User: The target is a bacterial DUF5615 domain-containing protein: MSAARLYVDEDVHSAVAAQLRRRGYDVTSAGESGNLGASDGAQLEFAAFQGRAILTFNVGDFCRLHTEYIRTGREHCGVIVSDQVPIGEVVKRCVRLLSTLTADELRGDTQFLGSWR
The starting antibody Fv, numbered sequentially along each chain, is: VH: DVQLQESGPSLVKPSQTLSLTCSVTGDSVGRNLWSWIRKFPGNRLEYMGYVPFFGSPTYNPSLKSRISITRDTSKNQYYLDLNSVTTEDTATYYCANGGTYYWGQGTLVTVSA VL: DIVLTQSPATLSVTPGNSVSLSCRASQSVNSNLHWYQQKSHESPRLLIKAASTRVSGIPSRFSGSGSGTDFTLSINSVETEDFGMYFCQQNKTSTLTFGGGTKLEIK

Modelled complex:
Amino acid sequence: MSAARLYVDEDVHSAVAAQLRRRGYDVTSAGESGNLGASDGAQLEFAAFQGRAILTFNVGDFCRLHTEYIRTGREHCGVIVSDQVPIGEVVKRCVRLLSTLTADELRGDTQFLGSWR
Amino acid sequence: DVQLQESGPSLVKPSQTLSLTCSVTGDSVGRNLWSWIRKFPGNRLEYMGYVPFFGSPTYNPSLKSRISITRDTSKNQYYLDLNSVTTEDTATYYCANGGTYYWGQGTLVTVSA
Amino acid sequence: DIVLTQSPATLSVTPGNSVSLSCRASQSVNSNLHWYQQKSHESPRLLIKAASTRVSGIPSRFSGSGSGTDFTLSINSVETEDFGMYFCQQNKTSTLTFGGGTKLEIK
């Protein structure tokens, strides 16, 4: 069972990716991928292309994208949505999520980071 | 099983447009990210670009003014158009799915006067 | 563009011996590095994805390691069907690139 790999959307402060990498997690970001300014659908699709779950603050759009994926028979590698909370809280909750759920458990699923307080 | 097959001309004159078709069976072009790759004489591979199921195609910057990748989900095909070709575009052209698990057999295209 | 440098360019080996092939990236690609085999007159075949994950159906003698900039493909006890070209490829950025390849040939 492999730990999930993460793609951090442009809405999320770059320090989150850096702090998760410092803790040994496999994380890339929209900025590092050259995807700043790409649509939310393009971000999700590129994350899936890398085999990564996406972390985003844009709850509404990504929940809608998840629904479109299900309805059209497409699969992503996981969508993690969060309200905007302090960077330290985002990191803490991501660590709890990533230490608990495997990549397989996240595949095709949506997680609310607020559930990982 | 997923199968991909390239089709199109094997000879194109300089300054013309190279147009290739990839026909897909065993999967839908609407489900995945679909790519074009070429191999030059001397075994150098170049990733040309991909068409996503959502959003706009992404192209190798070296080709971006000349390349177009499109798809037709009703025919389950996707396409490469490369404009203003030169002899340096002579290569074997491959189509492949986004995970590059499945590749077409490749088609050699020669650009010659 | 991220440049992938593969070494050696050619590797001669007697079947039964083990080899390691190197791929070095010009900047970190994290784990977004993939290995392909291409035999003469065949299409490339994906062997290893995400640096170390063997693709279903690929023999266990193939393994991948590394992260960041330095990556290795290892083949334990090379078999005669393993001779051919090996390429690395990165998808860290949307401008995907391949390495120049290593030719594995019979000694």

Reply: All structures and binding effects here are computed predictions, with no experimental measurements behind them.

User: Is the variant with heavy-chain L33D and light-chain N32S predicted to improve on the starting design?

Reply: No, it is a large step backward, with no reliable pose. In the starting design, heavy-chain L33 rests on target F49, and light-chain N32 hydrogen-bonds to target R5 and R52. Aspartate probably suits the aromatic ring poorly, and serine may be too short to reach the arginines.

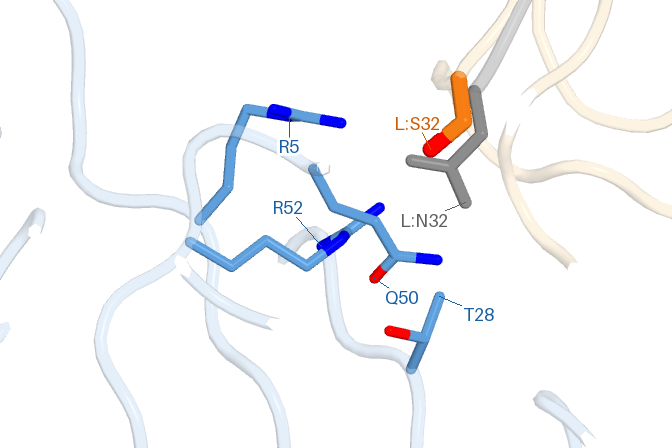
Light-chain N32S is laid onto the starting pose, with the old side chain gray, the new one orange and target R5, T28, Q50 and R52 blue. Only one of the repeated predictions is pictured each time, with dashes for its possible hydrogen bonds; the text follows the consensus of the predictions, so the two can differ.

User: Do heavy-chain G30D and light-chain K92R strengthen or weaken binding?

Reply: They are predicted to weaken it. Heavy-chain D30 keeps the backbone hydrogen bond to target R74. Light-chain R92 retains the lysine's contacts with target E32, S33 and Q50 and adds a bond to E32's backbone, so the contacts do not explain the decline.

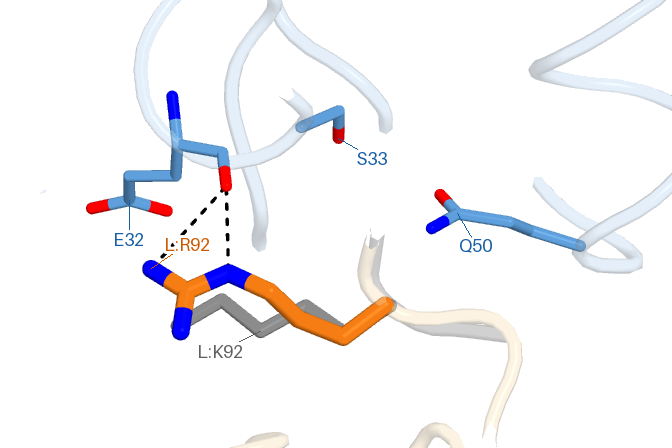
Light-chain K92R is shown with target E32, S33 and Q50.

User: Would heavy-chain L33K and F53E hurt binding?

Reply: Yes, they are predicted to hurt badly, leaving no dependable pose. Heavy-chain F53 in CDR-H2 lies against target E45, Y69 and R74, and a glutamate there may repel E45. The other swap puts a charge beside target F49, where leucine offers a nonpolar surface.

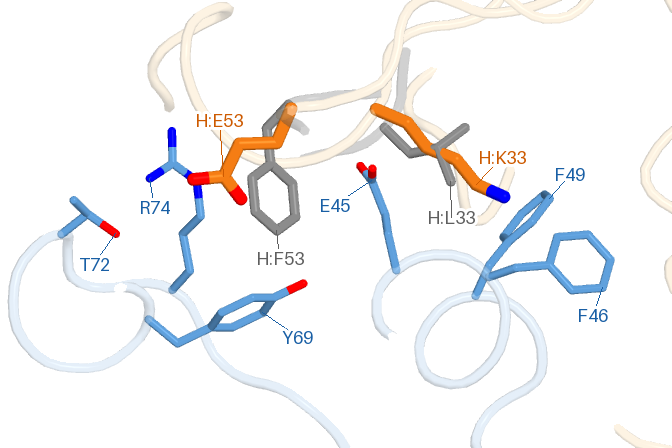
Heavy-chain F53E and L33K are laid onto the starting pose near target E45, F49, Y69 and R74.

User: If built, would light-chain A50L with L96K beat the starting design?

Reply: Probably not; it falls far short, and its placement is uncertain. Light-chain A50 only grazes target R5, while L96 in CDR-L3 sits against target F49. Leucine may crowd the first site, and lysine may bury a charge at the second.

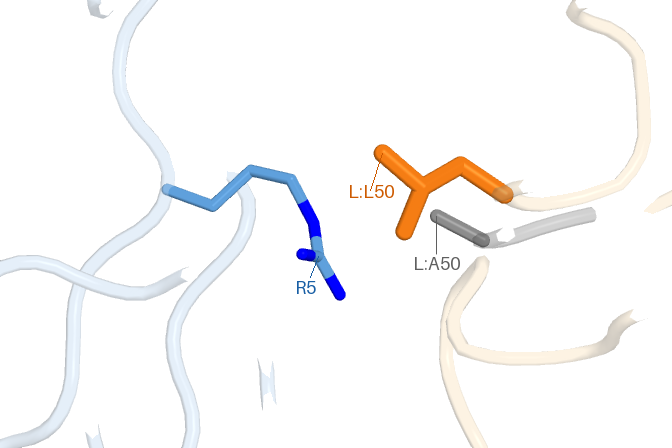
Light-chain A50L is laid onto the starting pose beside target R5.

User: Are light-chain A50V and L96F an improvement?

Reply: No, they are a large predicted setback, again without a trustworthy pose. Both swaps stay nonpolar but add bulk, so room may be limited near target R5, target F49 or both.

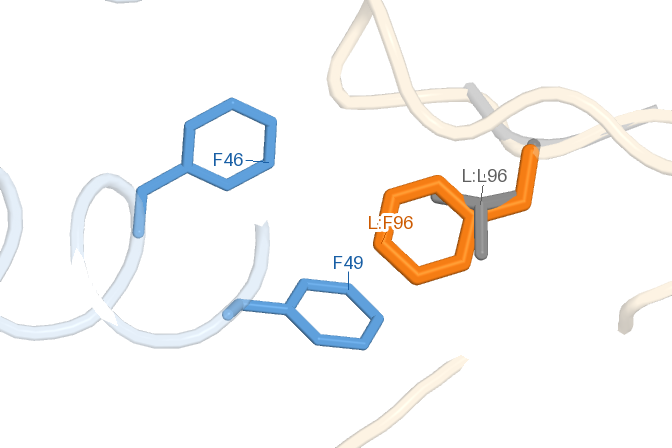
Light-chain L96F is laid onto the starting pose near target F46 and F49.

User: Do heavy-chain G30W and light-chain S94F strengthen or weaken binding?

Reply: They are predicted to weaken it sharply, and no convincing pose emerges. Heavy-chain G30 bonds through its backbone to target R74. Light-chain S94 does likewise with target S33 and also touches F46. Large rings could disrupt either close approach.

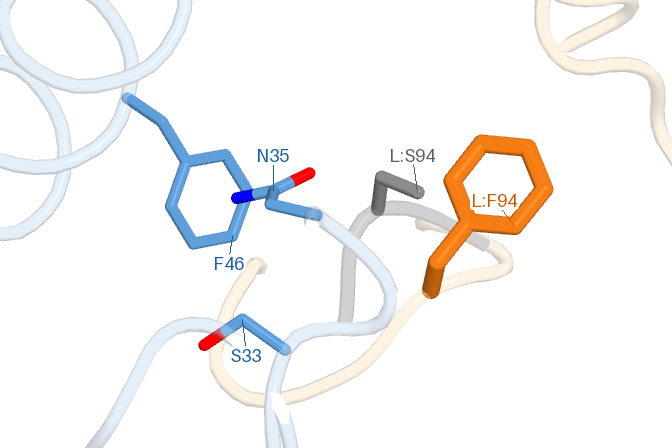
Light-chain S94F is shown with target S33, N35 and F46.

User: Would heavy-chain Y50N and light-chain L96V hurt?

Reply: No, likely no real effect, so the starting design remains the current lead. Heavy-chain position 50 lets go of target F49, but light-chain V96 still touches that ring and N91 now lies against it too. Light-chain S94 leaves target F46, while light-chain A50 meets target R5 and heavy-chain R31 meets target G73. The gains and losses may cancel.

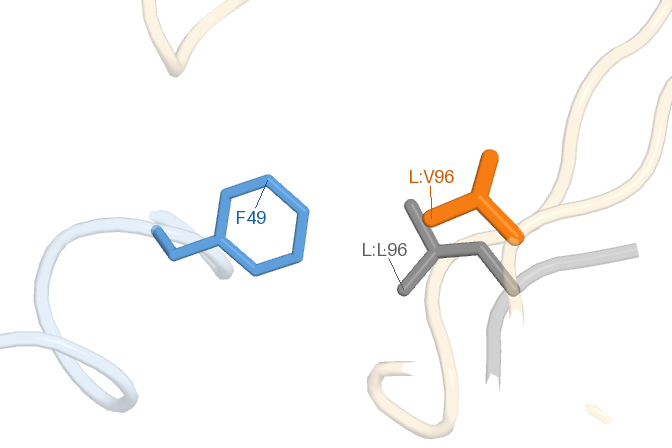
Light-chain L96V is shown with target F49.

User: Would a variant with light-chain S31G and S94P beat the current lead?

Reply: Most likely, yes, and it becomes the current lead. Light-chain G31 trades serine's hydrogen bonds to target R5 and D26 for a backbone bond to R5. Light-chain P94 keeps contact with target F46 but loses the backbone bond to S33.

Nearby, light-chain N30 and N32 gain hydrogen bonds to target T28, and A50 settles against target R5. Glycine may let CDR-L1 sit closer, and proline may stiffen CDR-L3, but their contributions cannot be separated.

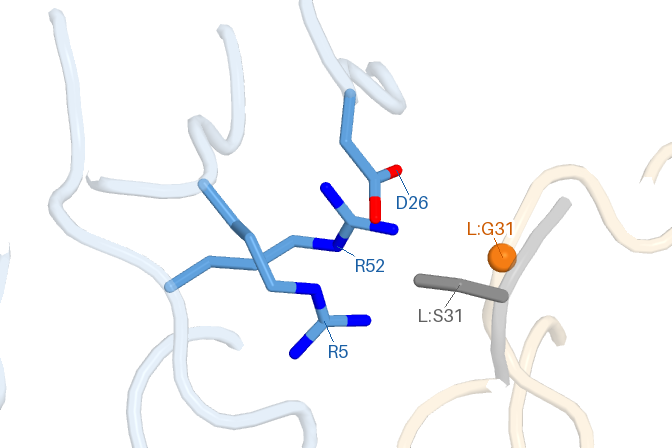
Light-chain S31G is shown with target R5, D26 and R52.

User: Are heavy-chain G30E and light-chain N30Y an improvement?

Reply: Yes, a predicted improvement, and both carry forward. Light-chain Y30 exchanges a hydrogen bond to target T28 for broad contact with R21, T28 and E32, which may help. Heavy-chain E30 loses the backbone bond to target R74 and only brushes it, though their charges are complementary. Heavy-chain L33 also reaches target E45, while light-chain K92 comes off target E32.

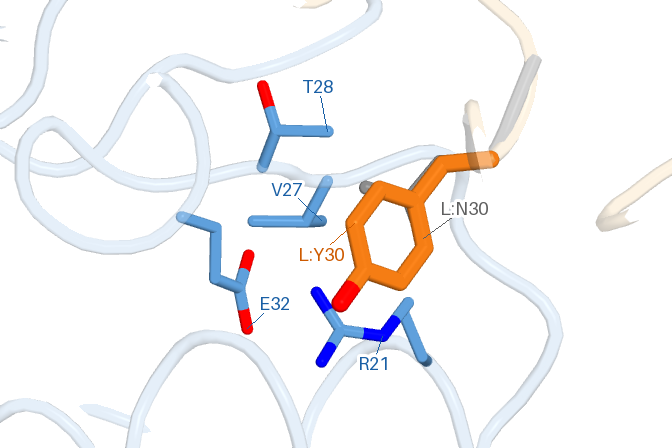
Light-chain N30Y is shown with target R21, V27, T28 and E32.

User: Do heavy-chain L33I and light-chain Y30N strengthen or weaken binding?

Reply: They are predicted to weaken it. Heavy-chain I33 touches target E45 and F49 as leucine does. Light-chain N30 regains its bond to target T28 but lacks the ring's reach to R21 and E32, although K92 returns to E32. Either that smaller footprint or isoleucine's different branching could be responsible.

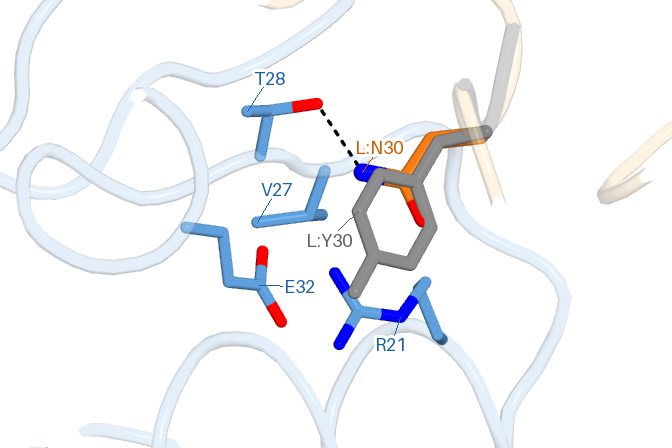
Light-chain Y30N is shown with target R21, V27, T28 and E32.

User: Would heavy-chain P52K and F54H hurt?

Reply: Yes, they are predicted to hurt considerably. Heavy-chain F54 nestles among target G41, E45, L65 and Y69, with a backbone bond to E45, whereas H54 keeps only G41. Histidine may be too polar for this patch. Heavy-chain K52 skims target E45 just as proline does, though losing proline could reshape the loop. Heavy-chain Y50 gains contact with target F49, to no avail.

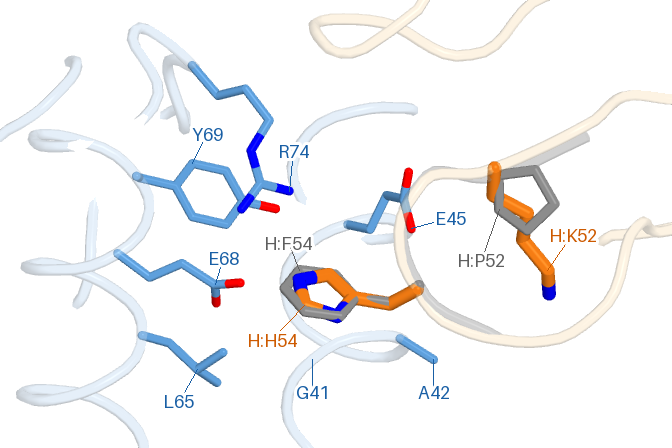
Heavy-chain F54H and P52K are shown with target G41, E45, L65 and Y69.

User: Would light-chain Y30N with K92H beat the current lead?

Reply: Most likely, yes, and it takes over as the current lead. Light-chain H92 keeps the backbone bonds to target S33 and Q50, and now rests on E32 and bonds to its backbone. Light-chain N30 replaces the ring's packing with hydrogen bonds to target T28 and E32 while still touching R21, and N32 gains contact with target Q50.

Since Y30N also appears in a losing variant, its value may depend on its partner. Asparagine and histidine plausibly suit target E32 together.

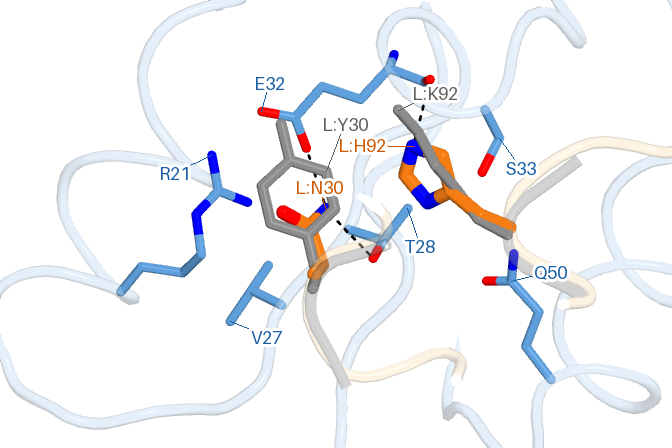
Light-chain K92H and Y30N are shown with target R21, T28, E32, S33 and Q50.

User: Are heavy-chain R31K and light-chain N91G an improvement?

Reply: No, they are a major predicted step backward, with no secure pose. Heavy-chain R31 bonds to the backbone of target G73 and lies along R74, which lysine may not reproduce. Light-chain N91 touches target F49 and bonds to its backbone, and glycine has no side chain for that job.

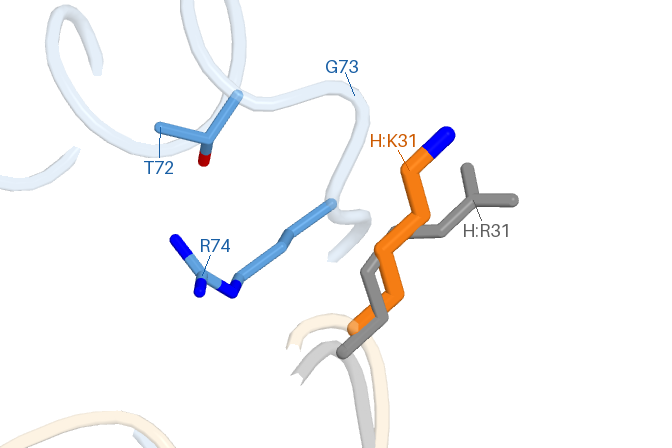
Heavy-chain R31K is shown with target T72, G73 and R74.

User: Do heavy-chain F53Y and light-chain G31W strengthen or weaken binding?

Reply: They are predicted to weaken it greatly. Heavy-chain Y53 keeps its contacts with target E45 and R74 and adds a hydrogen bond to E68. Light-chain W31 leans on target R21 and D26 but loses the backbone bond to R5, and neighboring N32 loses target R5 and Q50. This suggests that tryptophan displaces CDR-L1, though neither swap is tested alone.

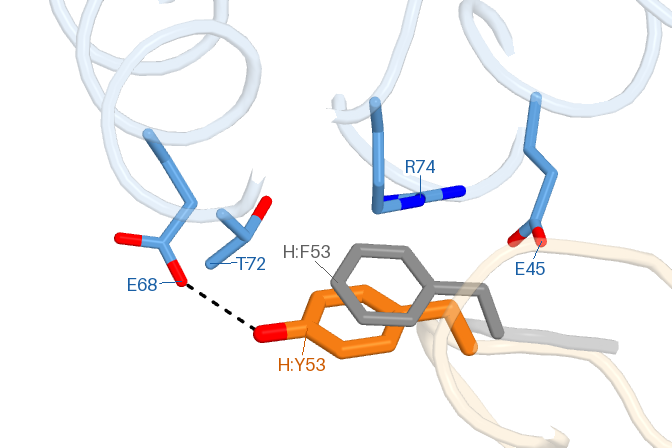
Heavy-chain F53Y is shown with target E45, E68, T72 and R74.

User: Would heavy-chain Y50L and light-chain N91L hurt?

Reply: Yes, they are predicted to hurt. Heavy-chain position 50 makes only glancing contact with the target either way. Light-chain L91 lies against target F49 and Q50 and keeps the backbone bond to Q50, but its side chain cannot hydrogen-bond to F49's backbone. That missing bond is a plausible cost.

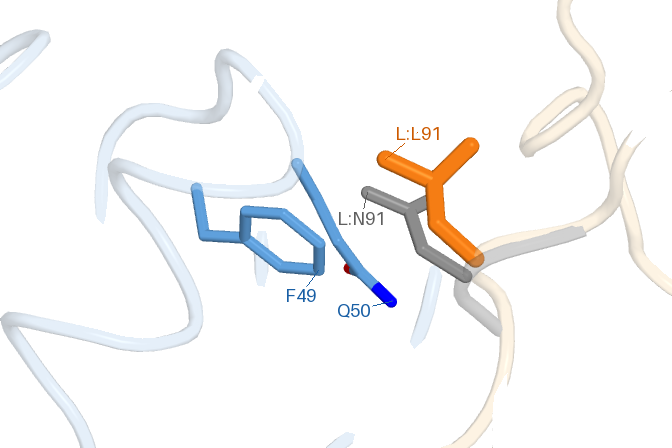
Light-chain N91L is shown with target F49 and Q50.

User: If built, would light-chain N30K with G31D beat the current lead?

Reply: Probably not; it falls well behind, without a credible pose. Lysine may fail to reproduce light-chain N30's bonds to target T28 and E32, and it brings positive charge near R21. Aspartate may disturb light-chain G31's backbone bond to target R5 or repel target D26.

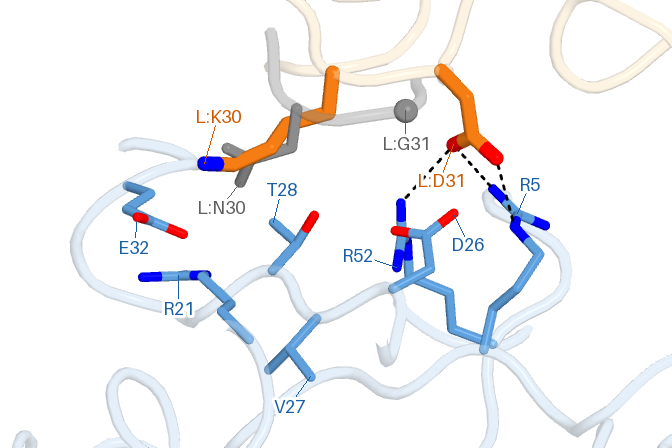
Light-chain N30K and G31D are shown with target R5, R21, D26, T28 and E32.

User: Are light-chain A50D and L96W an improvement?

Reply: No, they are a large predicted step backward. Light-chain D50 adds a salt bridge to target R5, and W96 still touches target F49. However, light-chain G31 loses its bond to R5, and N91 loses its bond to F49's backbone. The larger side chains may be pushing their neighbors out of place.

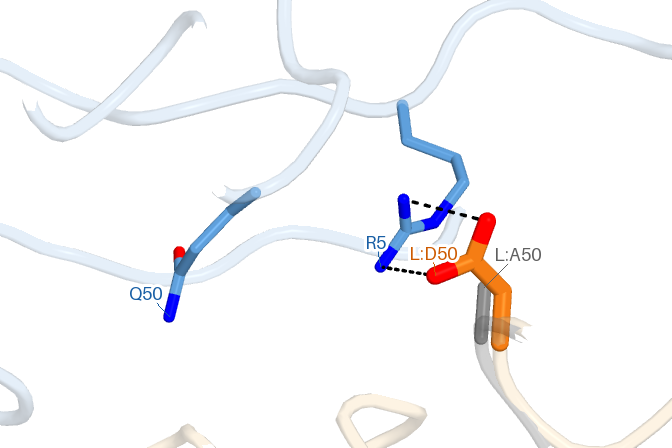
Light-chain A50D is shown with target R5 and Q50.

User: Which design is best overall, and what does this target want from a binder?

Reply: The best carries heavy-chain G30E and light-chain S31G, K92H and S94P, with light-chain N30 restored. It is predicted to bind far better than the start, with a confidently modelled interface: VH: DVQLQESGPSLVKPSQTLSLTCSVTGDSVERNLWSWIRKFPGNRLEYMGYVPFFGSPTYNPSLKSRISITRDTSKNQYYLDLNSVTTEDTATYYCANGGTYYWGQGTLVTVSA VL: DIVLTQSPATLSVTPGNSVSLSCRASQSVNGNLHWYQQKSHESPRLLIKAASTRVSGIPSRFSGSGSGTDFTLSINSVETEDFGMYFCQQNHTPTLTFGGGTKLEIK

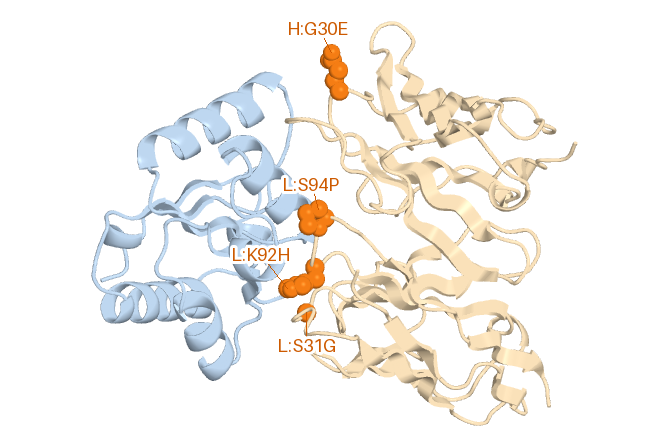
The whole final complex shows the target in pale blue, the binder in pale orange and the side chains that differ from the start as orange spheres.

The predictions favor nonpolar side chains on the target's exposed rings: heavy-chain L33 and light-chain L96, or perhaps valine, against F49, and light-chain P94 against F46. Heavy-chain F54 covers the target patch around G41, L65 and Y69. Heavy-chain E30, R31 and F53 gather around target R74, with E30's backbone bond present in this design.

On the polar side, they favor compact hydrogen-bonding residues. Light-chain N30 and H92 meet target E32, N32 links target R5, T28 and R52, and N91 holds target F49's backbone. Light-chain G31 and A50 stay small beside target R5.

With swaps made in pairs, individual blame remains an inference. Still, the predictions argue against charges beside target F49, polar replacements for heavy-chain F54 and extra bulk at light-chain positions 31, 50 and 96. Even a new salt bridge or hydrogen bond seems a poor trade when neighboring bonds are lost.